The target is an MmcQ/YjbR family DNA-binding protein from Pseudomonadota.

Target sequence: MKYSTVRTFAMSLPDVSDEPHHNFGSFRVKGKIFVTVPPGEEFIHIFIPDERRDEVLELYSSFAEKLLWGSKVLGVRVQLARADAAVVKRLVRQAWEHKAPKRKGA

Starting minibinder sequence: SEREEKLAQLEDNYAFVLVQMQYYMELIRNSSSEEERARARKILRSLKKEARELYEQIMALENQ

All structures here, and all judgments of whether a substitution strengthens, weakens or preserves binding, are computed rather than measured.

## Trial 1: D12E and Y23L

On the binder's first helix, Asp12 rests against target Ile33, hydrogen-bonds to its backbone and forms a salt bridge with target Lys99. Binder Tyr23 lies against target Phe24 and Pro39. Compared with the start, D12E and Y23L together produce far looser predicted binding. The variant cannot be placed reliably on the target, and we cannot tell which substitution is responsible.

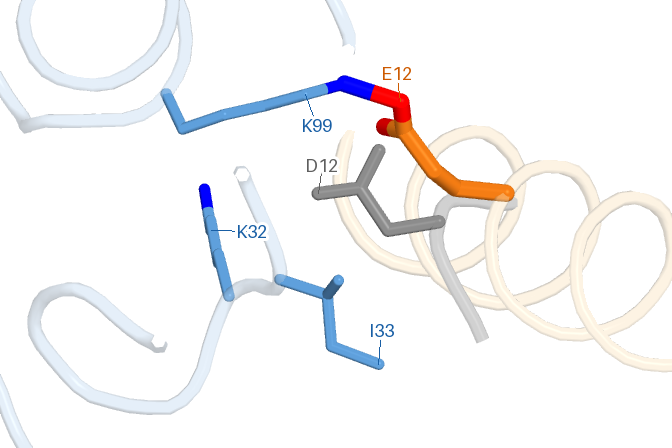
D12E is shown with the old side chain in gray, the new one in orange, and target Lys32, Ile33 and Lys99 in blue. Each close-up shows one of several predicted models, with close polar atoms joined by dashes; the discussion ignores those that don't recur across predictions.

## Trial 2: Q20N

Binder Gln20, also on the first helix, hydrogen-bonds to target His21 and packs against it and Phe24. The modelled interaction of the Q20N variant loses strength against the start. Asn20 keeps the Phe24 contact but bonds to the backbone of His21 and stops packing against that residue, probably because it is a methylene too short.

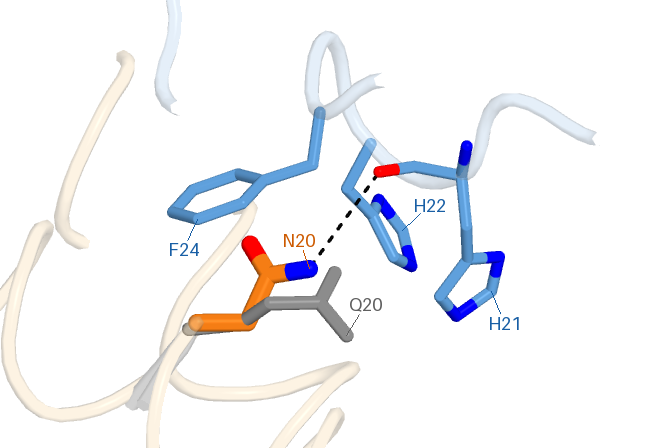
Q20N is shown with target His21, His22 and Phe24.

## Trial 3: A15D

Ala15, on the binder's first helix, only grazes target Leu74. Following A15D, the binder is predicted to bind more strongly. Asp15 forms a salt bridge with target Lys72, so the gain likely comes from pairing with a charge that alanine could not use. This becomes the best design so far.

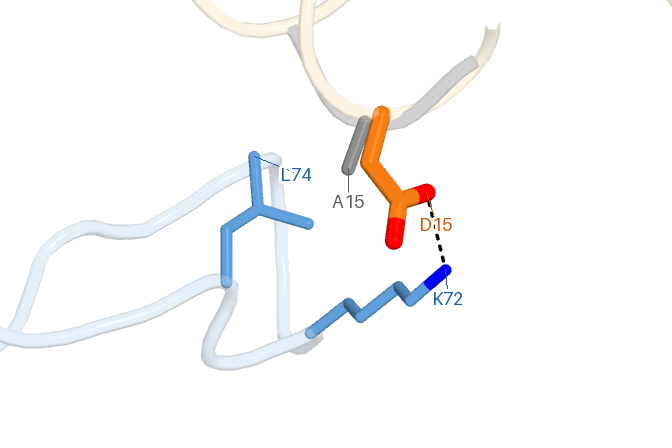
A15D is shown with target Lys72 and Leu74.

## Trial 4: D12S and A51K

Binder Asp12 bonds to the target's Ile33 backbone and pairs with its Lys99, while Ala51, on the binder's second helix, makes no lasting contact. D12S with A51K renders the modelled binder stickier toward the target, and both are carried forward.

Ser12 gives up the salt bridge but keeps the backbone bond, and Lys51 finds no steady partner. Elsewhere, binder Glu5 pairs with target Lys32, binder Gln9 bonds to the target's Lys30 backbone, and binder Leu18 meets target Leu74. The smaller serine may let the helix settle better, though neither substitution is tested alone.

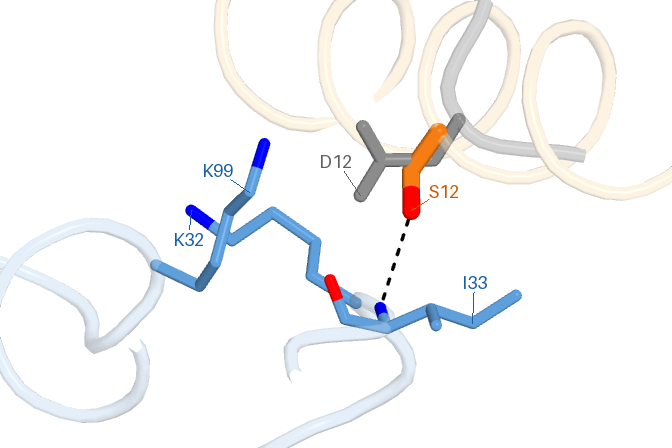
D12S is shown with target Lys32, Ile33 and Lys99.

## Trial 5: E5F and Q20Y

Binder Glu5 pairs with target Lys32, and binder Gln20 bonds to target His21 while touching His22 and Phe24. Under E5F and Q20Y, predicted affinity drops steeply. No trustworthy arrangement of the complex emerges, so a lost charge pair and crowding by the tyrosine are only guesses.

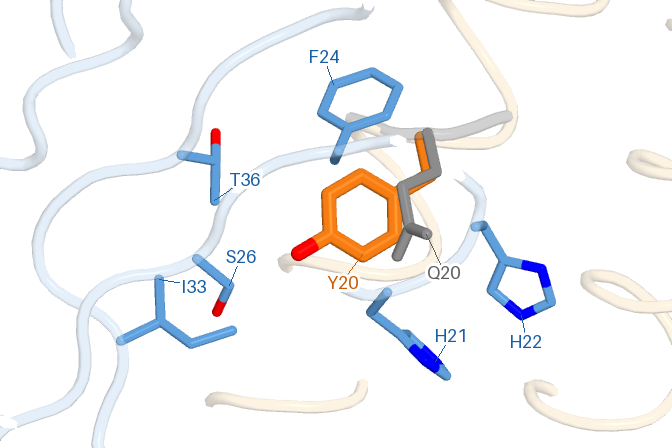
Q20Y is shown with target residues including His21, His22 and Phe24.

## Trial 6: F16Y

Phe16, midway along the binder's first helix, nestles among target His21, Phe24, Ser26, Ile33 and Thr36. In the computed complex, F16Y is an affinity-reducing change. Tyr16 touches the same residues and binder Ser12 now meets target Lys32, but binder Glu5 and Gln9 lose their salt bridge and backbone bond. Accommodating the hydroxyl may nudge the helix.

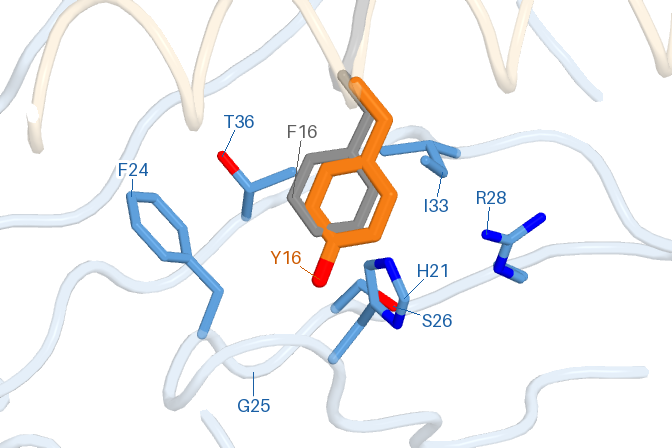
F16Y is shown with target residues including His21, Phe24, Ser26, Ile33 and Thr36.

## Trial 7: I43T

Ile43, on the binder's second helix, leans on target His22. Compared with the best design so far, I43T produces roughly equivalent predicted binding and is not kept. Thr43 still reaches His22, suggesting that a smaller branched side chain suffices, although binder Glu5 loses its salt bridge.

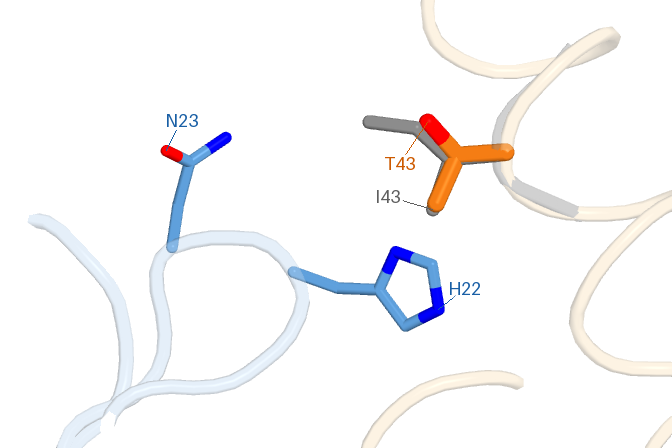
I43T is shown with target His22 and Asn23.

## Trial 8: D15G

Binder Asp15 pairs with target Lys72 and rests against Leu74. The D15G variant's predicted interaction is weaker than that of the best design so far. Gly15 has no salt bridge and hardly reaches Leu74, and the contacts that binder Glu5, Gln9 and Leu18 gained in trial 4 disappear. The missing charge probably matters, as may glycine's poor helix propensity.

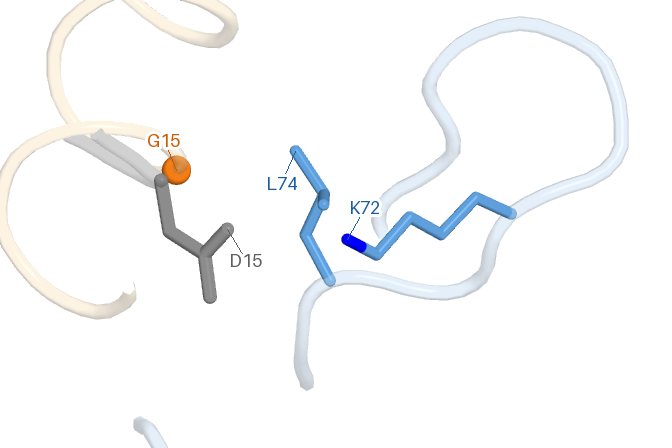
D15G is shown with target Lys72 and Leu74.

## Trial 9: Y23F

In the best design so far, binder Tyr23 lies against target Phe24, Pro38 and Pro39. Following Y23F, the binder is expected to bind about as strongly as before. Phe23 keeps the same partners, so the hydroxyl appears dispensable. The design retains tyrosine.

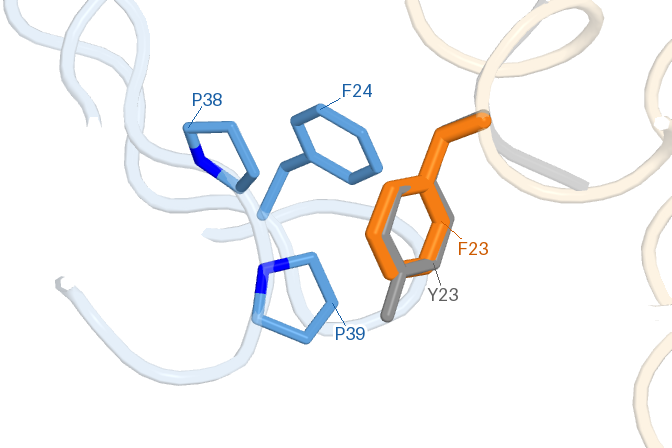
Y23F is shown with target Phe24, Pro38 and Pro39.

## Trial 10: Q20N on a different background

Binder Gln20 still bonds to target His21 and touches His22 and Phe24. Now made alongside D12S, A15D and A51K, Q20N leaves the modelled binder less sticky toward the target. Asn20 holds only Phe24, while binder Ser12 picks up target Lys32. As in trial 2, glutamine's reach toward His21 seems to matter.

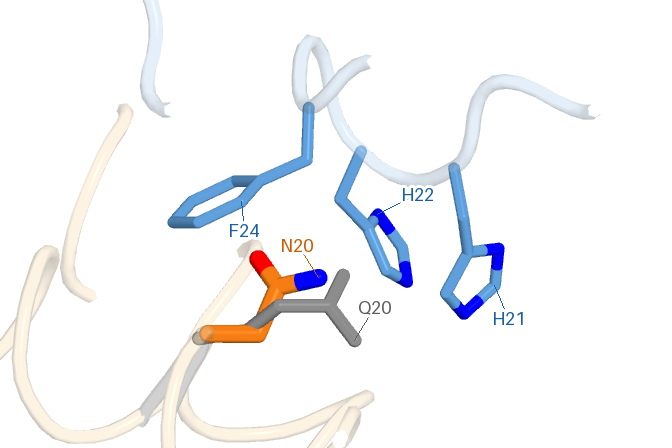
Q20N is shown beside target His21, His22 and Phe24.

## Trial 11: S12Y and Y23D

Binder Ser12 bonds to the target's Ile33 backbone, and binder Tyr23 covers target Phe24, Pro38 and Pro39. Under S12Y and Y23D, computed affinity falls sharply. There is no dependable model of the new contacts. Bulk at position 12, a charge facing a nonpolar patch at 23, or both could be responsible.

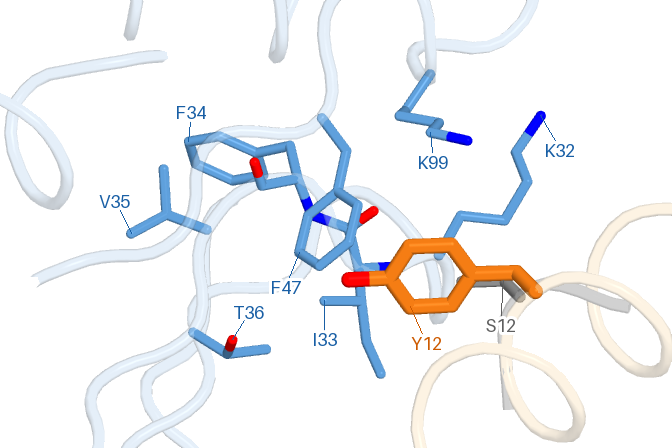
S12Y is laid onto the earlier design's pose, near target residues including Lys32, Ile33 and Lys99.

## Trial 12: Y23I

This time the binder's Tyr23 ring, against target Phe24, Pro38 and Pro39, is the only thing replaced. Y23I is predicted to be a strongly affinity-reducing change. Ile23 keeps Phe24 but loses both prolines, while binder Val19 gains target Leu74 and binder Glu5 loses its salt bridge. Since phenylalanine is tolerated, the patch likely needs a flat ring to span it, and hydrophobicity alone falls short.

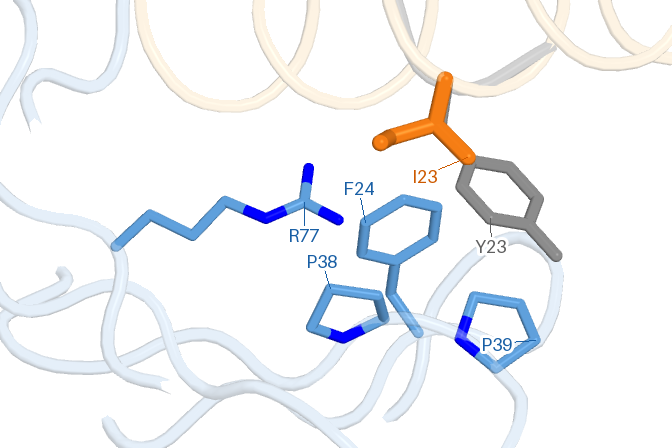
Y23I is shown with target Phe24, Pro38, Pro39 and Arg77.

## Trial 13: V19F

Val19, on the binder's first helix, fits against target His45, Phe47 and Leu67. Compared with the best design so far, V19F produces looser predicted binding. Phe19 trades target His45 for Leu74, and binder Glu5, Leu18 and Gln20 lose their contacts with target Lys32, Leu74 and His22, respectively. The ring is probably too large to fit without shifting the helix.

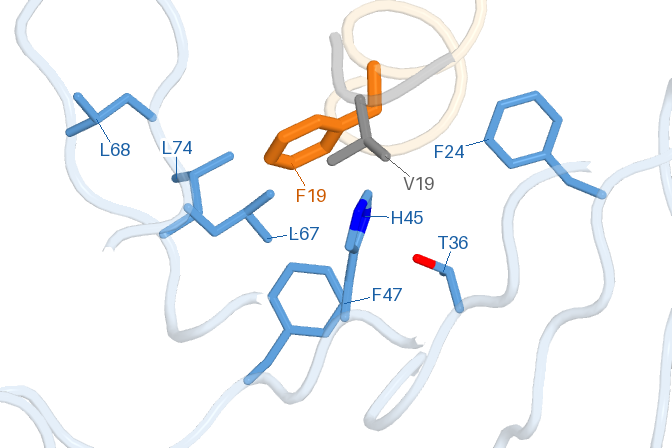
V19F is shown with target residues including His45, Phe47, Leu67 and Leu74.

## Trial 14: R29K

Arg29, late in the binder's first helix, has no persistent contact with the target. The R29K variant's computed interaction keeps about the strength of the best design so far. Lys29 also stays out of the interface and preserves the charge, which likely explains the result. Arginine stays.

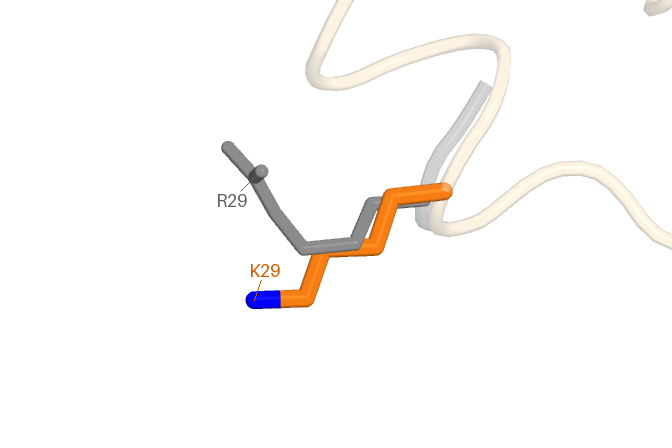
R29K is shown, with no target residue near enough to draw.

## Trial 15: F16N

Binder Phe16 occupies the pocket lined by target His21, Phe24, Ser26, Ile33 and Thr36. Following F16N, the binder is predicted to bind far more weakly. Asn16 touches only Ile33 and, among other rearrangements, binder Tyr24 loses its hydrogen bond to target Asn23. A small polar amide presumably leaves most of the pocket empty.

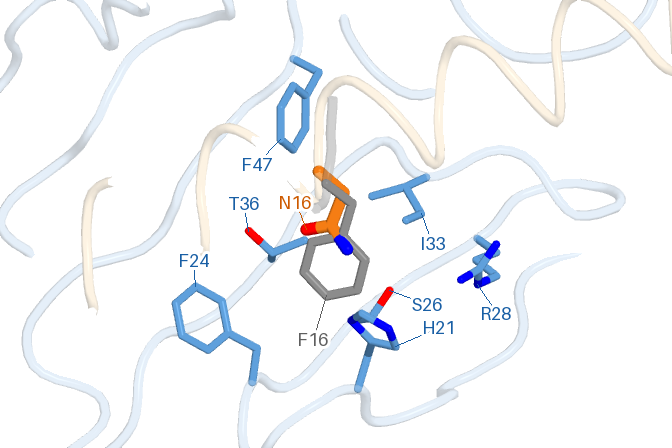
F16N is shown with target residues including His21, Phe24, Ser26, Ile33 and Thr36.

## Trial 16: L47S

Leu47, on the binder's second helix, sits against target His22. L47S leaves the modelled binder about as sticky as before and is not kept. Ser47 merely brushes His22, binder Val19 gains target Phe24, and binder Glu5 loses its salt bridge. The leucine contact seems to contribute little.

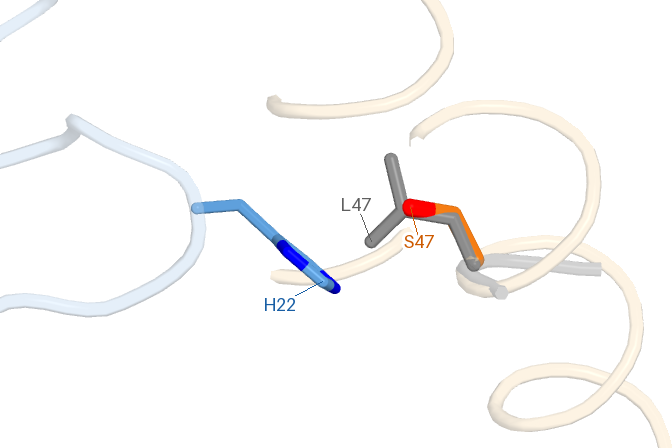
L47S is shown with target His22.

## Trial 17: N13M

Asn13, on the binder's first helix, hydrogen-bonds to target Arg28. Under N13M, predicted affinity moves upward, and the substitution is kept. Met13 exchanges that bond for packing against target His21, while binder Ala8 and Ser12 settle against target Lys32 and Ile33, respectively. Binder Gln20 loses touch with target His22. A flexible nonpolar chain on the histidine may be worth more than a hydrogen bond that competes with water.

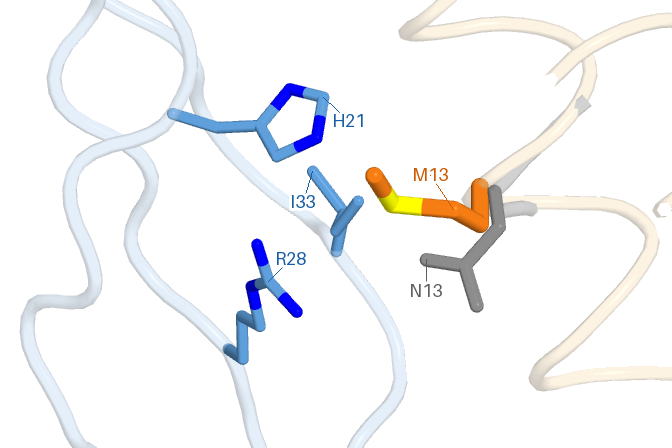
N13M is shown with target His21, Arg28 and Ile33.

## What this target wants from a binder

The best design overall carries D12S, N13M, A15D and A51K. Its predicted binding is far better than that of the start, and its interface is modelled with confidence.

Final sequence: SEREEKLAQLESMYDFVLVQMQYYMELIRNSSSEEERARARKILRSLKKEKRELYEQIMALENQ

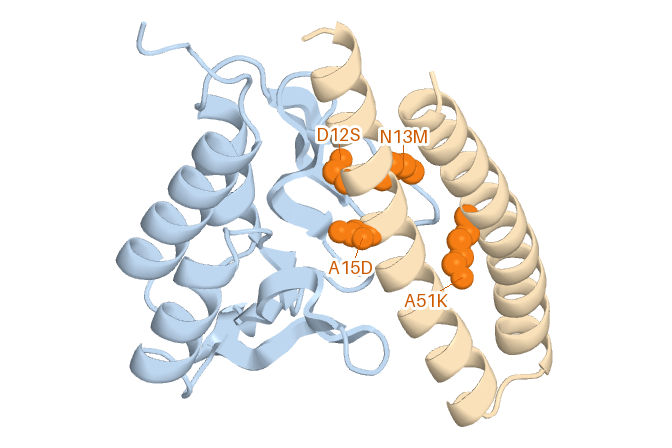
The whole final complex is shown with the target in pale blue, the binder in pale orange, and side chains that differ from the start as orange spheres.

The predictions favor an interface carried by the binder's first helix. They call for phenylalanine at 16, in the pocket around target Phe24 and Ile33, and tyrosine or phenylalanine at 23, against target Phe24 and Pro39. Around these anchors they prefer glutamine at 20 and methionine at 13 to engage target His21, compact valine at 19, and aspartate at 15 facing target Lys72. Serine appears to suit position 12, although that position is never changed alone.

The predictions disfavor removing either anchor's ring, adding a hydroxyl at 16, enlarging 19, shortening 20 or placing glycine at 15. Binder positions 29, 43 and 47 tolerate the substitutions tried, and the salt bridge from binder Glu5 can disappear with little predicted cost.